The binder covers a surface of an acyltransferase from Alphaproteobacteria that is built from β-strands and their neighboring loops. The strands present a tryptophan and isoleucines alongside basic residues, while the loops mix small hydrophobic side chains with histidines, arginines and an aspartate. The starting design is a 70-residue minibinder that lays two helices across this surface.

Target sequence: MIGKKAPKLVVRADVNITSSKNLTLGHDVSINHGTFLLCEGGLQIGDFVSIAHNTSIITTEHSYSDPDIPIKYQPIQRLPVVIGSNIWIGSRVTILAGVRIANGTIVAAGSVVTKSIEIENTIVGGIPARHIKMRL

Starting binder sequence: MSREEYEQDLLEMLAEDKKMSKMMLDIGDEIAIEAEDEGNEELKQLALQIMQTVVDAYREFKQKVEDFVQ

Backbone model:
């Protein structure tokens, strides 16, 4: 039996999820305080995922290449994010639109993930996040 | 949920965050040791930054919980 301490019960008051109809969660997902999930572009999270506090996942971005239009008025692109299973996302991580994260990944605290992480079972980190070593 | 139940949940979250933080610090330390052995100064600095981020984030959450439950 999952008790009060189960991670699913901890989608906390300080967690901000926009466009939650576009969010899909697998089994046993924890999303800790202060985390922001912008789901307008679609967010899929697999099974056994822990997202530590104050992490942001962003699924949209402005176009910015038209020199004749202020950036704030250029179109918003929806770029889904796919987070696999058996993943630990550290605190103060930012995941940008369009990123896919392979199963078994640890994203070190403070990372900015700008590109998909294609290698399973890796530890990544940094700004921008890069492969550090295999977890296994 | 009563205030007392919410306070207990926060204390449990803090205890779990402490365990998770220690695990990430252990990962950071492992990376730092390997970086030192390889002479990889950039990786060493990344490991130290990971560890500092973990400490700062844990301290911030701990302070928020303590402020609330007092």
């Amino acid at each position: 039996m999952i008790g009060k301490k189960a991670p699913k019960l901890v989608v906390r008051a300080d967690v901000n999820i926009t466009s939650s109809k576009n969010l899909t969660l697998g089994h046993d997902v924890s999303i800790n305080h202060g985390t922001f999930l912008l789901c307008e572009g679609g967010l899929q999270i697999g099974d056994f995922v822990s997202i530590a506090h104050n992490t942001s996942i962003i699924t949209t971005e402005h176009s910015y290449s038209d020199p004749d239009i202020p950036i704030k008025y250029q179109p918003i692109q929806r770029l889904p994010v796919v987070i696999g299973s058996n993943i630990w996302i550290g605190s103060r991580v930012t995941i940008l639109a369009g990123v896919r994260i392979a199963n078994g990944t640890i994203v070190a605290a403070g990372s900015v993930v700008t590109k998909s992480i294609e290698i399973e079972n890796t530890i990544v980190g940094g700004i921008p996040a890069r492969h550090i070593k295999m977890r296994l | 949920m009563s205030r007392e139940e919410y306070e207990q949940d926060l204390l449990e979250m803090l205890a779990e965050d402490k365990k998770m933080s220690k695990m990430m610090l252990d990962i950071g330390d492992e990376i730092a040791i390997e970086a030192e052995d390889e002479g990889n100064e950039e990786l060493k600095q990344l490991a130290l930054q990971i560890m500092q981020t973990v400490v700062d984030a844990y301290r911030e959450f701990k302070q928020k919980v303590e402020d609330f439950v007092q």

All structures and binding effects described here are computed, not measured. Each mutant is made from the running best, initially the starting design, and compared with it. Edits always refer to the binder.

The first mutant carries E16Q, which removes the charge from a helix 1 glutamate that has no persistent contact with the target. The result is a large predicted loss, and the edit is dropped. The mutant cannot be placed reliably on the target, a result that the contacts of the original glutamate do not explain.

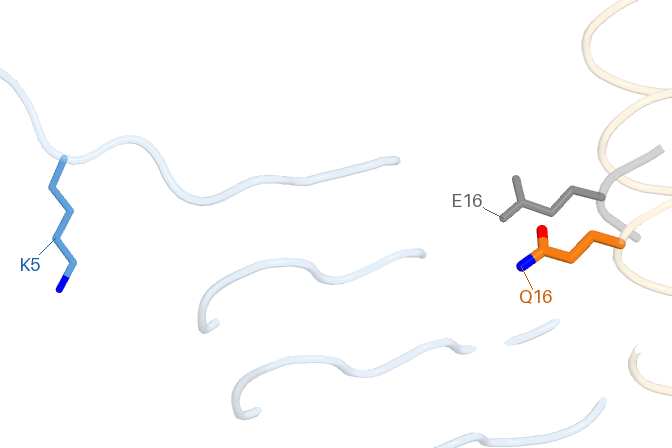
The E16Q site, with the old side chain in gray, the new one in orange and target residue K5 in blue. Dashes in these pictures mark polar contacts in a single prediction; some don't hold up in repeat predictions, and the text doesn't count them.

K19E reverses the charge of another helix 1 residue that makes no lasting contact with the target. This edit is predicted to be neutral and is not kept. The glutamate stays out of the interface, as the lysine does, which probably explains why either charge is tolerated.

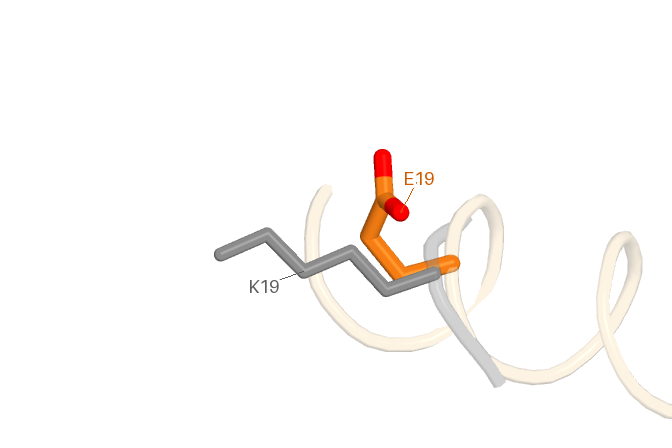
The K19E site, with no target residue close enough to be drawn.

Further along helix 1, E34Y puts a tyrosine in place of a glutamate that forms a salt bridge with target K133. The mutant is predicted to bind more weakly, so the starting design stands. No well-defined binding mode emerges. A likely reason is that the neutral ring cannot replace the attraction between a carboxylate and the lysine.

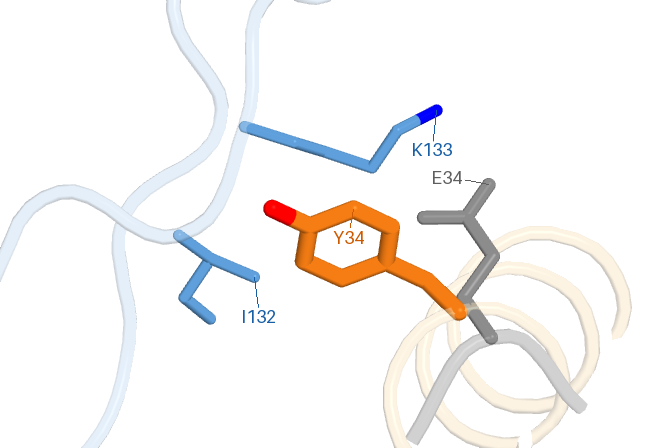
E34Y beside target residues I132 and K133.

E34D shortens the same partner of target K133 by one methylene while preserving its charge. It is predicted to impair binding severely and is discarded. Again the binder's position is uncertain. Charge alone seems insufficient here, and the reach of glutamate may matter, as may its greater tendency than aspartate to form a helix.

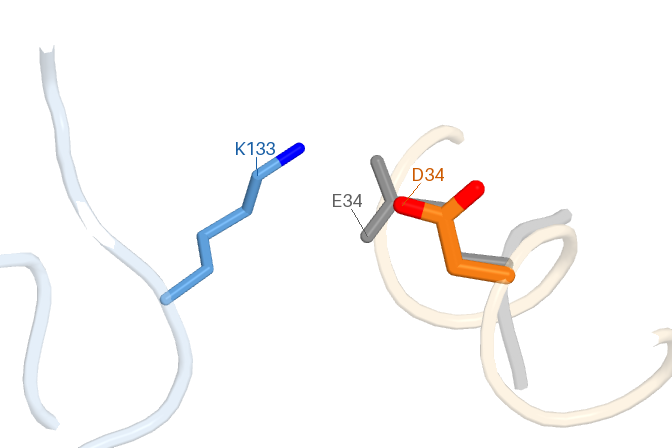
E34D beside target residue K133.

On helix 2, A57W enlarges an alanine that rests against target R92, and the accompanying F61Q replaces a phenylalanine lying on target H33. Together they are predicted to be strongly deleterious, and neither is retained. The complex has no dependable arrangement from which to read new contacts. The tryptophan may crowd the target's loops, or the glutamine may give up useful aromatic packing, but the two effects cannot be separated.

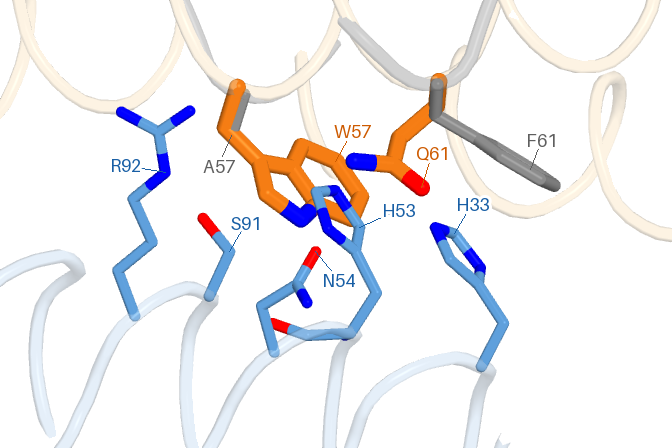
A57W and F61Q laid onto the earlier design's pose, with target residues H33, H53, N54, S91 and R92.

M24W introduces an indole in helix 1, where methionine lies against target W88 and A108. A large predicted loss follows, and the methionine stays. The mutant finds no clear placement on the target. Both residues are hydrophobic, so shape is the more plausible cause: a flexible methionine can bend around the target's tryptophan, whereas a broad, rigid ring may hold the helix away.

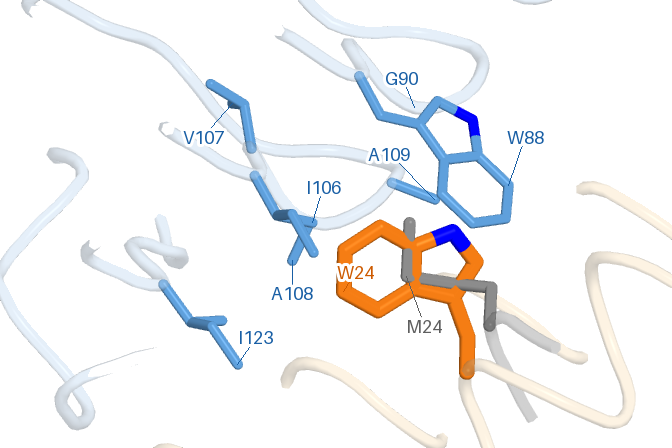
M24W among target residues including W88, I106, A108, A109 and I123.

A57I, made alone, gives a branched aliphatic side chain to the helix 2 position that touches target R92. The mutant is predicted to bind more tightly and becomes the running best. The isoleucine contacts target A109 as well as R92, and the binder shifts on the surface. Binder Y6 and L10 now meet target H33, and binder D9 settles against target R12. In exchange, binder M24 leaves target W88, binder L46 leaves target G125, and binder E34 loses its salt bridge. Isoleucine probably fills space that alanine leaves open, although the shift itself may contribute.

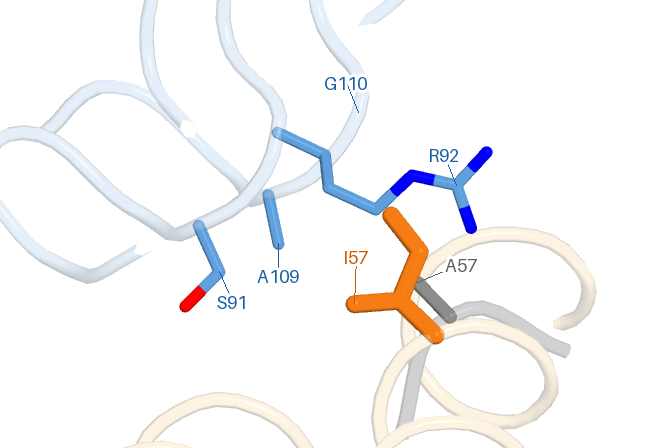
A57I with target residues S91, R92, A109 and G110, the old binder laid onto the new pose.

E16Q is now made in the A57I background, where the glutamate only grazes target S50 and W88. Predicted binding is essentially unchanged, and the edit is not adopted. The glutamine brushes target R12 and N32, while binder D9 loses its packing against that arginine. These faint contacts do not explain the contrast with the earlier E16Q mutant, but the comparison shows that an edit's predicted effect can depend on the design that receives it.

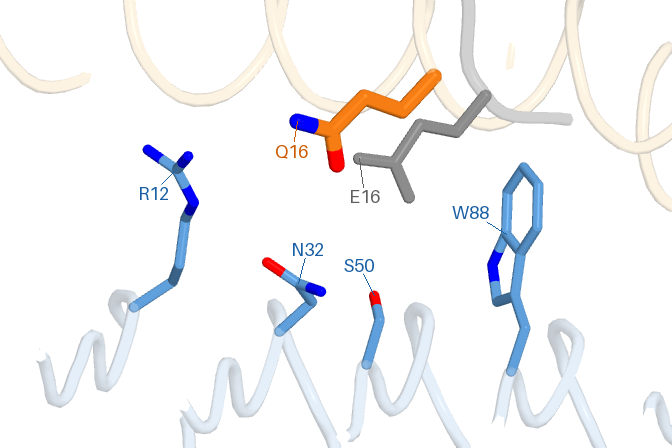
E16Q with target residues R12, N32, S50 and W88.

L43E places a carboxylate on helix 2, replacing a leucine with no regular partner on the target. It brings neither a predicted gain nor a predicted loss, so the leucine remains. The glutamate forms a salt bridge with target R130, and binder M20 gains contact with target G90, A108 and A109. However, binder L10 parts from target H33, and binder M24 from target I123. These changes may cancel, and an exposed salt bridge often does little more than repay the cost of displacing water.

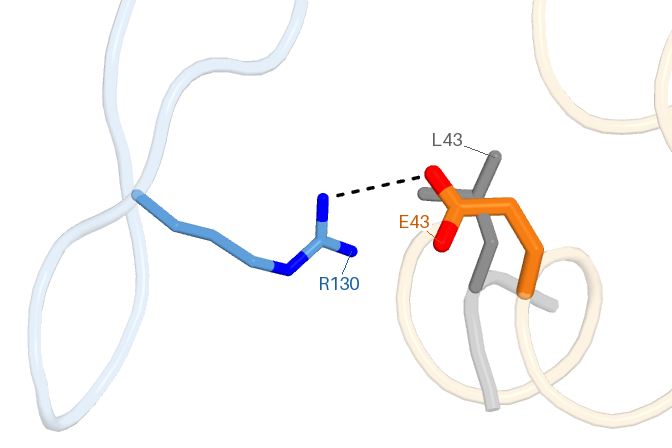
L43E beside target residue R130.

E30W exchanges a helix 1 glutamate, paired with target K133, for tryptophan. The mutant is predicted to bind far more weakly and is set aside. Its orientation on the target is unresolved. As with the edits at binder position 34, the result suggests that this lysine is best met by glutamate, although the added bulk could also be responsible.

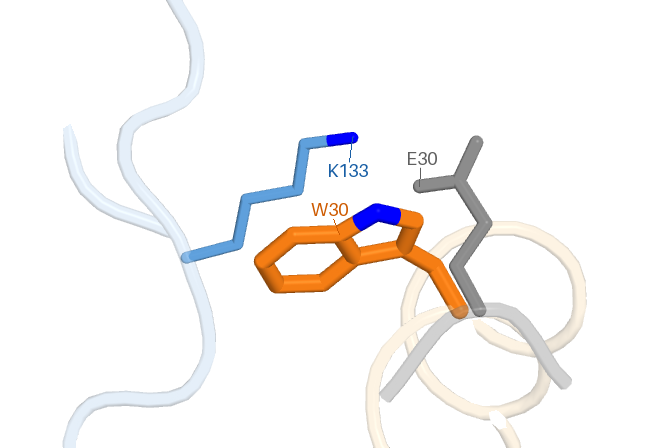
E30W laid onto the earlier design's pose, with target residue K133.

The next mutant combines I31V, which trims a helix 1 residue touching target I132, with I50F, which enlarges a helix 2 residue touching target G125 and I132. The pair is predicted to impair binding and is not carried forward. The valine contacts target I132 and K133, and the phenylalanine target A108 and I132. Nearby, binder I27 takes over from M24 against target I123, and binder M23 loses target I106. Redistributing volume may disturb the fit of this hydrophobic patch, though neither edit can be singled out.

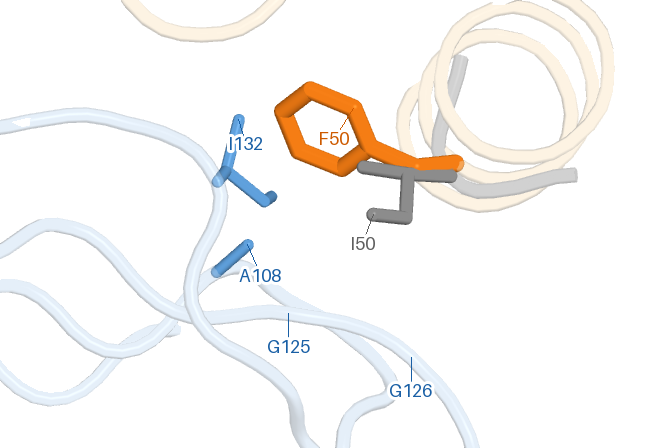
I50F with target residues A108, G125, G126 and I132.

M13G removes a helix 1 side chain that lies against target N32 and H53, while I50L moves the branch point of the isoleucine beside target G125 and I132. This combination yields a predicted gain, and both edits join A57I in the running best. The glycine only skims target R12 and H33, and the leucine sits against target A108. Binder D9 gains hydrogen bonds to target H33 and the backbone of target A13. Contacts lapse between binder Y6, D17 and M23 and target H33, S91 and I106, respectively. Removing the methionine may let helix 1 approach the loops more closely, and leucine may suit the hydrophobic patch, but their separate contributions are unknown.

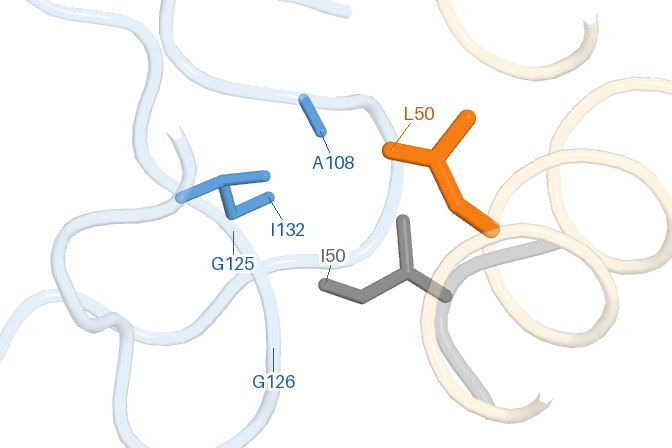
I50L with target residues A108, G125, G126 and I132.

E34Q neutralizes a glutamate that, in the running best, again pairs with target K133. It comes with F61H, at the ring that rests on target H33 and H53. The predicted loss is large, and both edits are rejected. The glutamine has no stable target contact, while the histidine touches and hydrogen-bonds to target H53 but no longer meets H33. Binder M24 also loses target A109, and binder E42 loses a salt bridge with target R130. The missing charge and the reduced aromatic packing are both plausible causes, consistent with the earlier mutants at these positions.

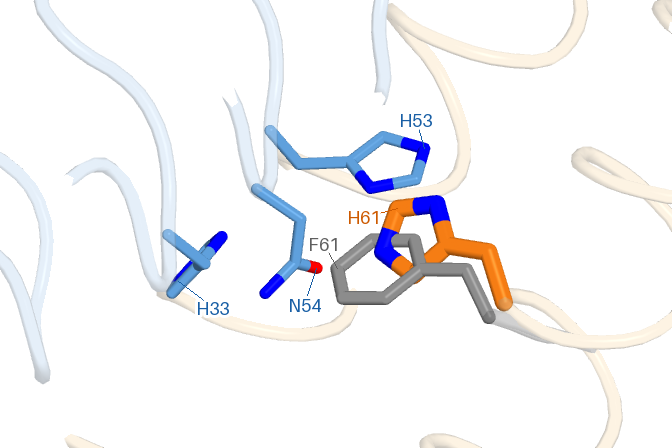
F61H with target residues H33, H53 and N54.

L10Y and L46R replace two leucines, the first on helix 1 against target H33 and the second on helix 2 against target I132. The pair is predicted to improve binding, and this mutant becomes the running best. The tyrosine keeps the contact with target H33 and extends to target D14, with which it packs and forms a hydrogen bond. The arginine lies along target R130, despite their like charges, and hydrogen-bonds to the backbone of target G125, R130 and H131. Both new residues add polar interactions while still offering a surface for packing, so either could account for the gain.

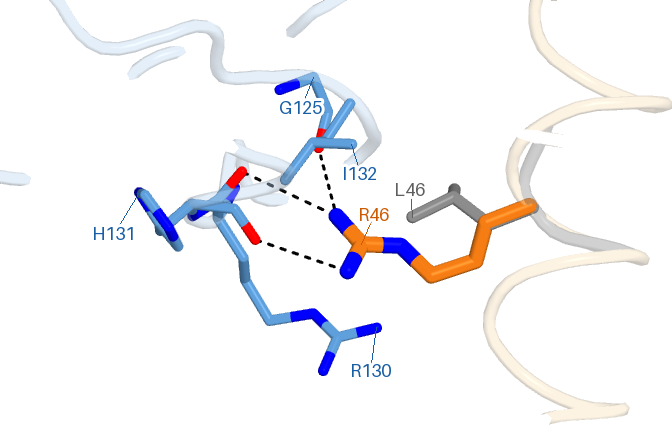
L46R with target residues G125, R130, H131 and I132.

Y10S and R46Y alter the same positions, shrinking the tyrosine that meets target D14 and H33 and replacing the arginine that engages the backbone around target R130. They are predicted to be strongly deleterious, leaving the running best as it is. The serine scarcely reaches target H33. The new tyrosine lies on target G125, G126 and I132 and hydrogen-bonds to the G126 backbone. Elsewhere, binder D17 regains a hydrogen bond to target S91, binder M24 loses target A109, and binder K64 approaches the similarly charged target R92. Since position 46 remains engaged, losing the ring at position 10 is a reasonable explanation, though not an isolated one.

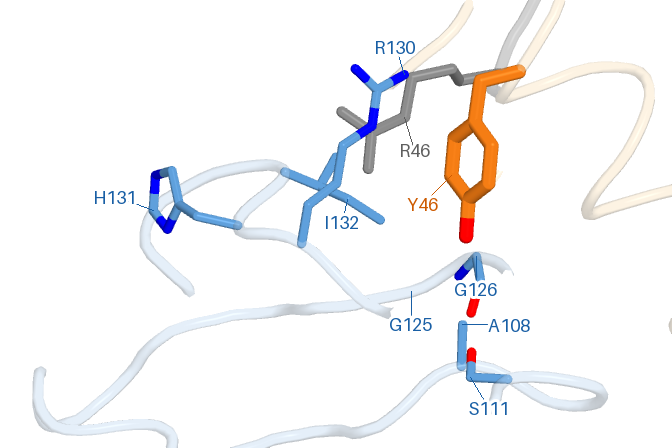
R46Y among target residues including G125, G126, R130, H131 and I132.

E12Y replaces a helix 1 glutamate that forms a salt bridge with target R12, and R46D reverses the charge of the arginine bonded to the backbone of target G125, R130 and H131. The combination is predicted to be neutral and is not taken up. The tyrosine rests against target R12, which loses its packing with binder D9. The aspartate pairs with target R130, and binder L43 gains contact with target I132. Position 46 may be able to engage this region through either backbone hydrogen bonds or a salt bridge, although one edit could also be masking a cost of the other.

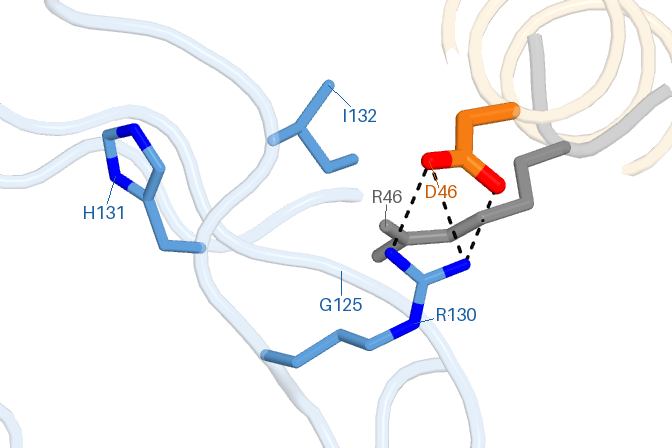
R46D with target residues G125, R130, H131 and I132.

The best design overall carries L10Y, M13G, L46R, I50L and A57I. It is predicted to bind far more tightly than the starting design, and its interface is modelled with confidence.

Final binder sequence: MSREEYEQDYLEGLAEDKKMSKMMLDIGDEIAIEAEDEGNEELKQRALQLMQTVVDIYREFKQKVEDFVQ

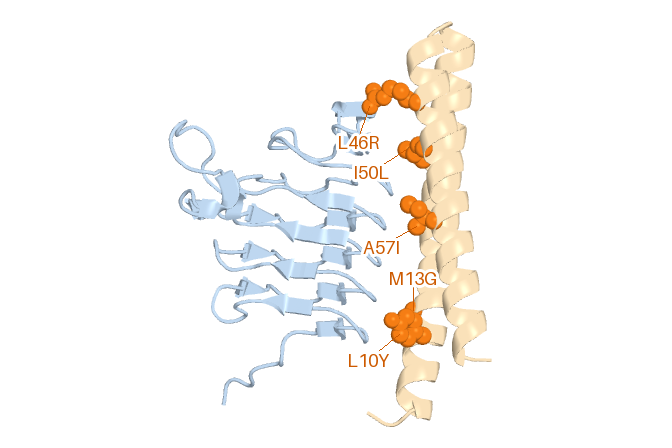
The whole final complex, with the target in pale blue, the binder in pale orange and the side chains that differ from the start as orange spheres.

Against this target, the predictions favor a hydrophobic center made of flexible or medium-sized side chains. Binder methionines 20, 23 and 24 cover target W88, leucine 50 meets target A108, and isoleucine 57 fits against target R92 and A109. Only for this isoleucine is a predicted gain traced to a single edit. Large aromatic residues appear best avoided at binder position 24 and, on the weaker evidence of paired edits, at 50 and 57.

Aromatic rings are favored instead at the target's histidine-bearing loops, with binder Y10 against target D14 and H33 and binder F61 against target H33 and H53. Mutants that include a smaller, more polar residue at either position show large predicted losses. Glycine at binder position 13 may help binder D9 form its hydrogen bonds nearby.

Around this center, the preferred design meets basic residues with acidic ones: binder D9 and E12 face target R12, binder E60 faces target R92, and binder E30 and E34 face target K133. The predictions particularly favor keeping glutamate at 30 and 34, since every mutant that replaces either is expected to bind more weakly, even when aspartate preserves the charge. Binder position 46 appears more permissive, suiting a polar side chain that can reach target R130 or the backbone around it.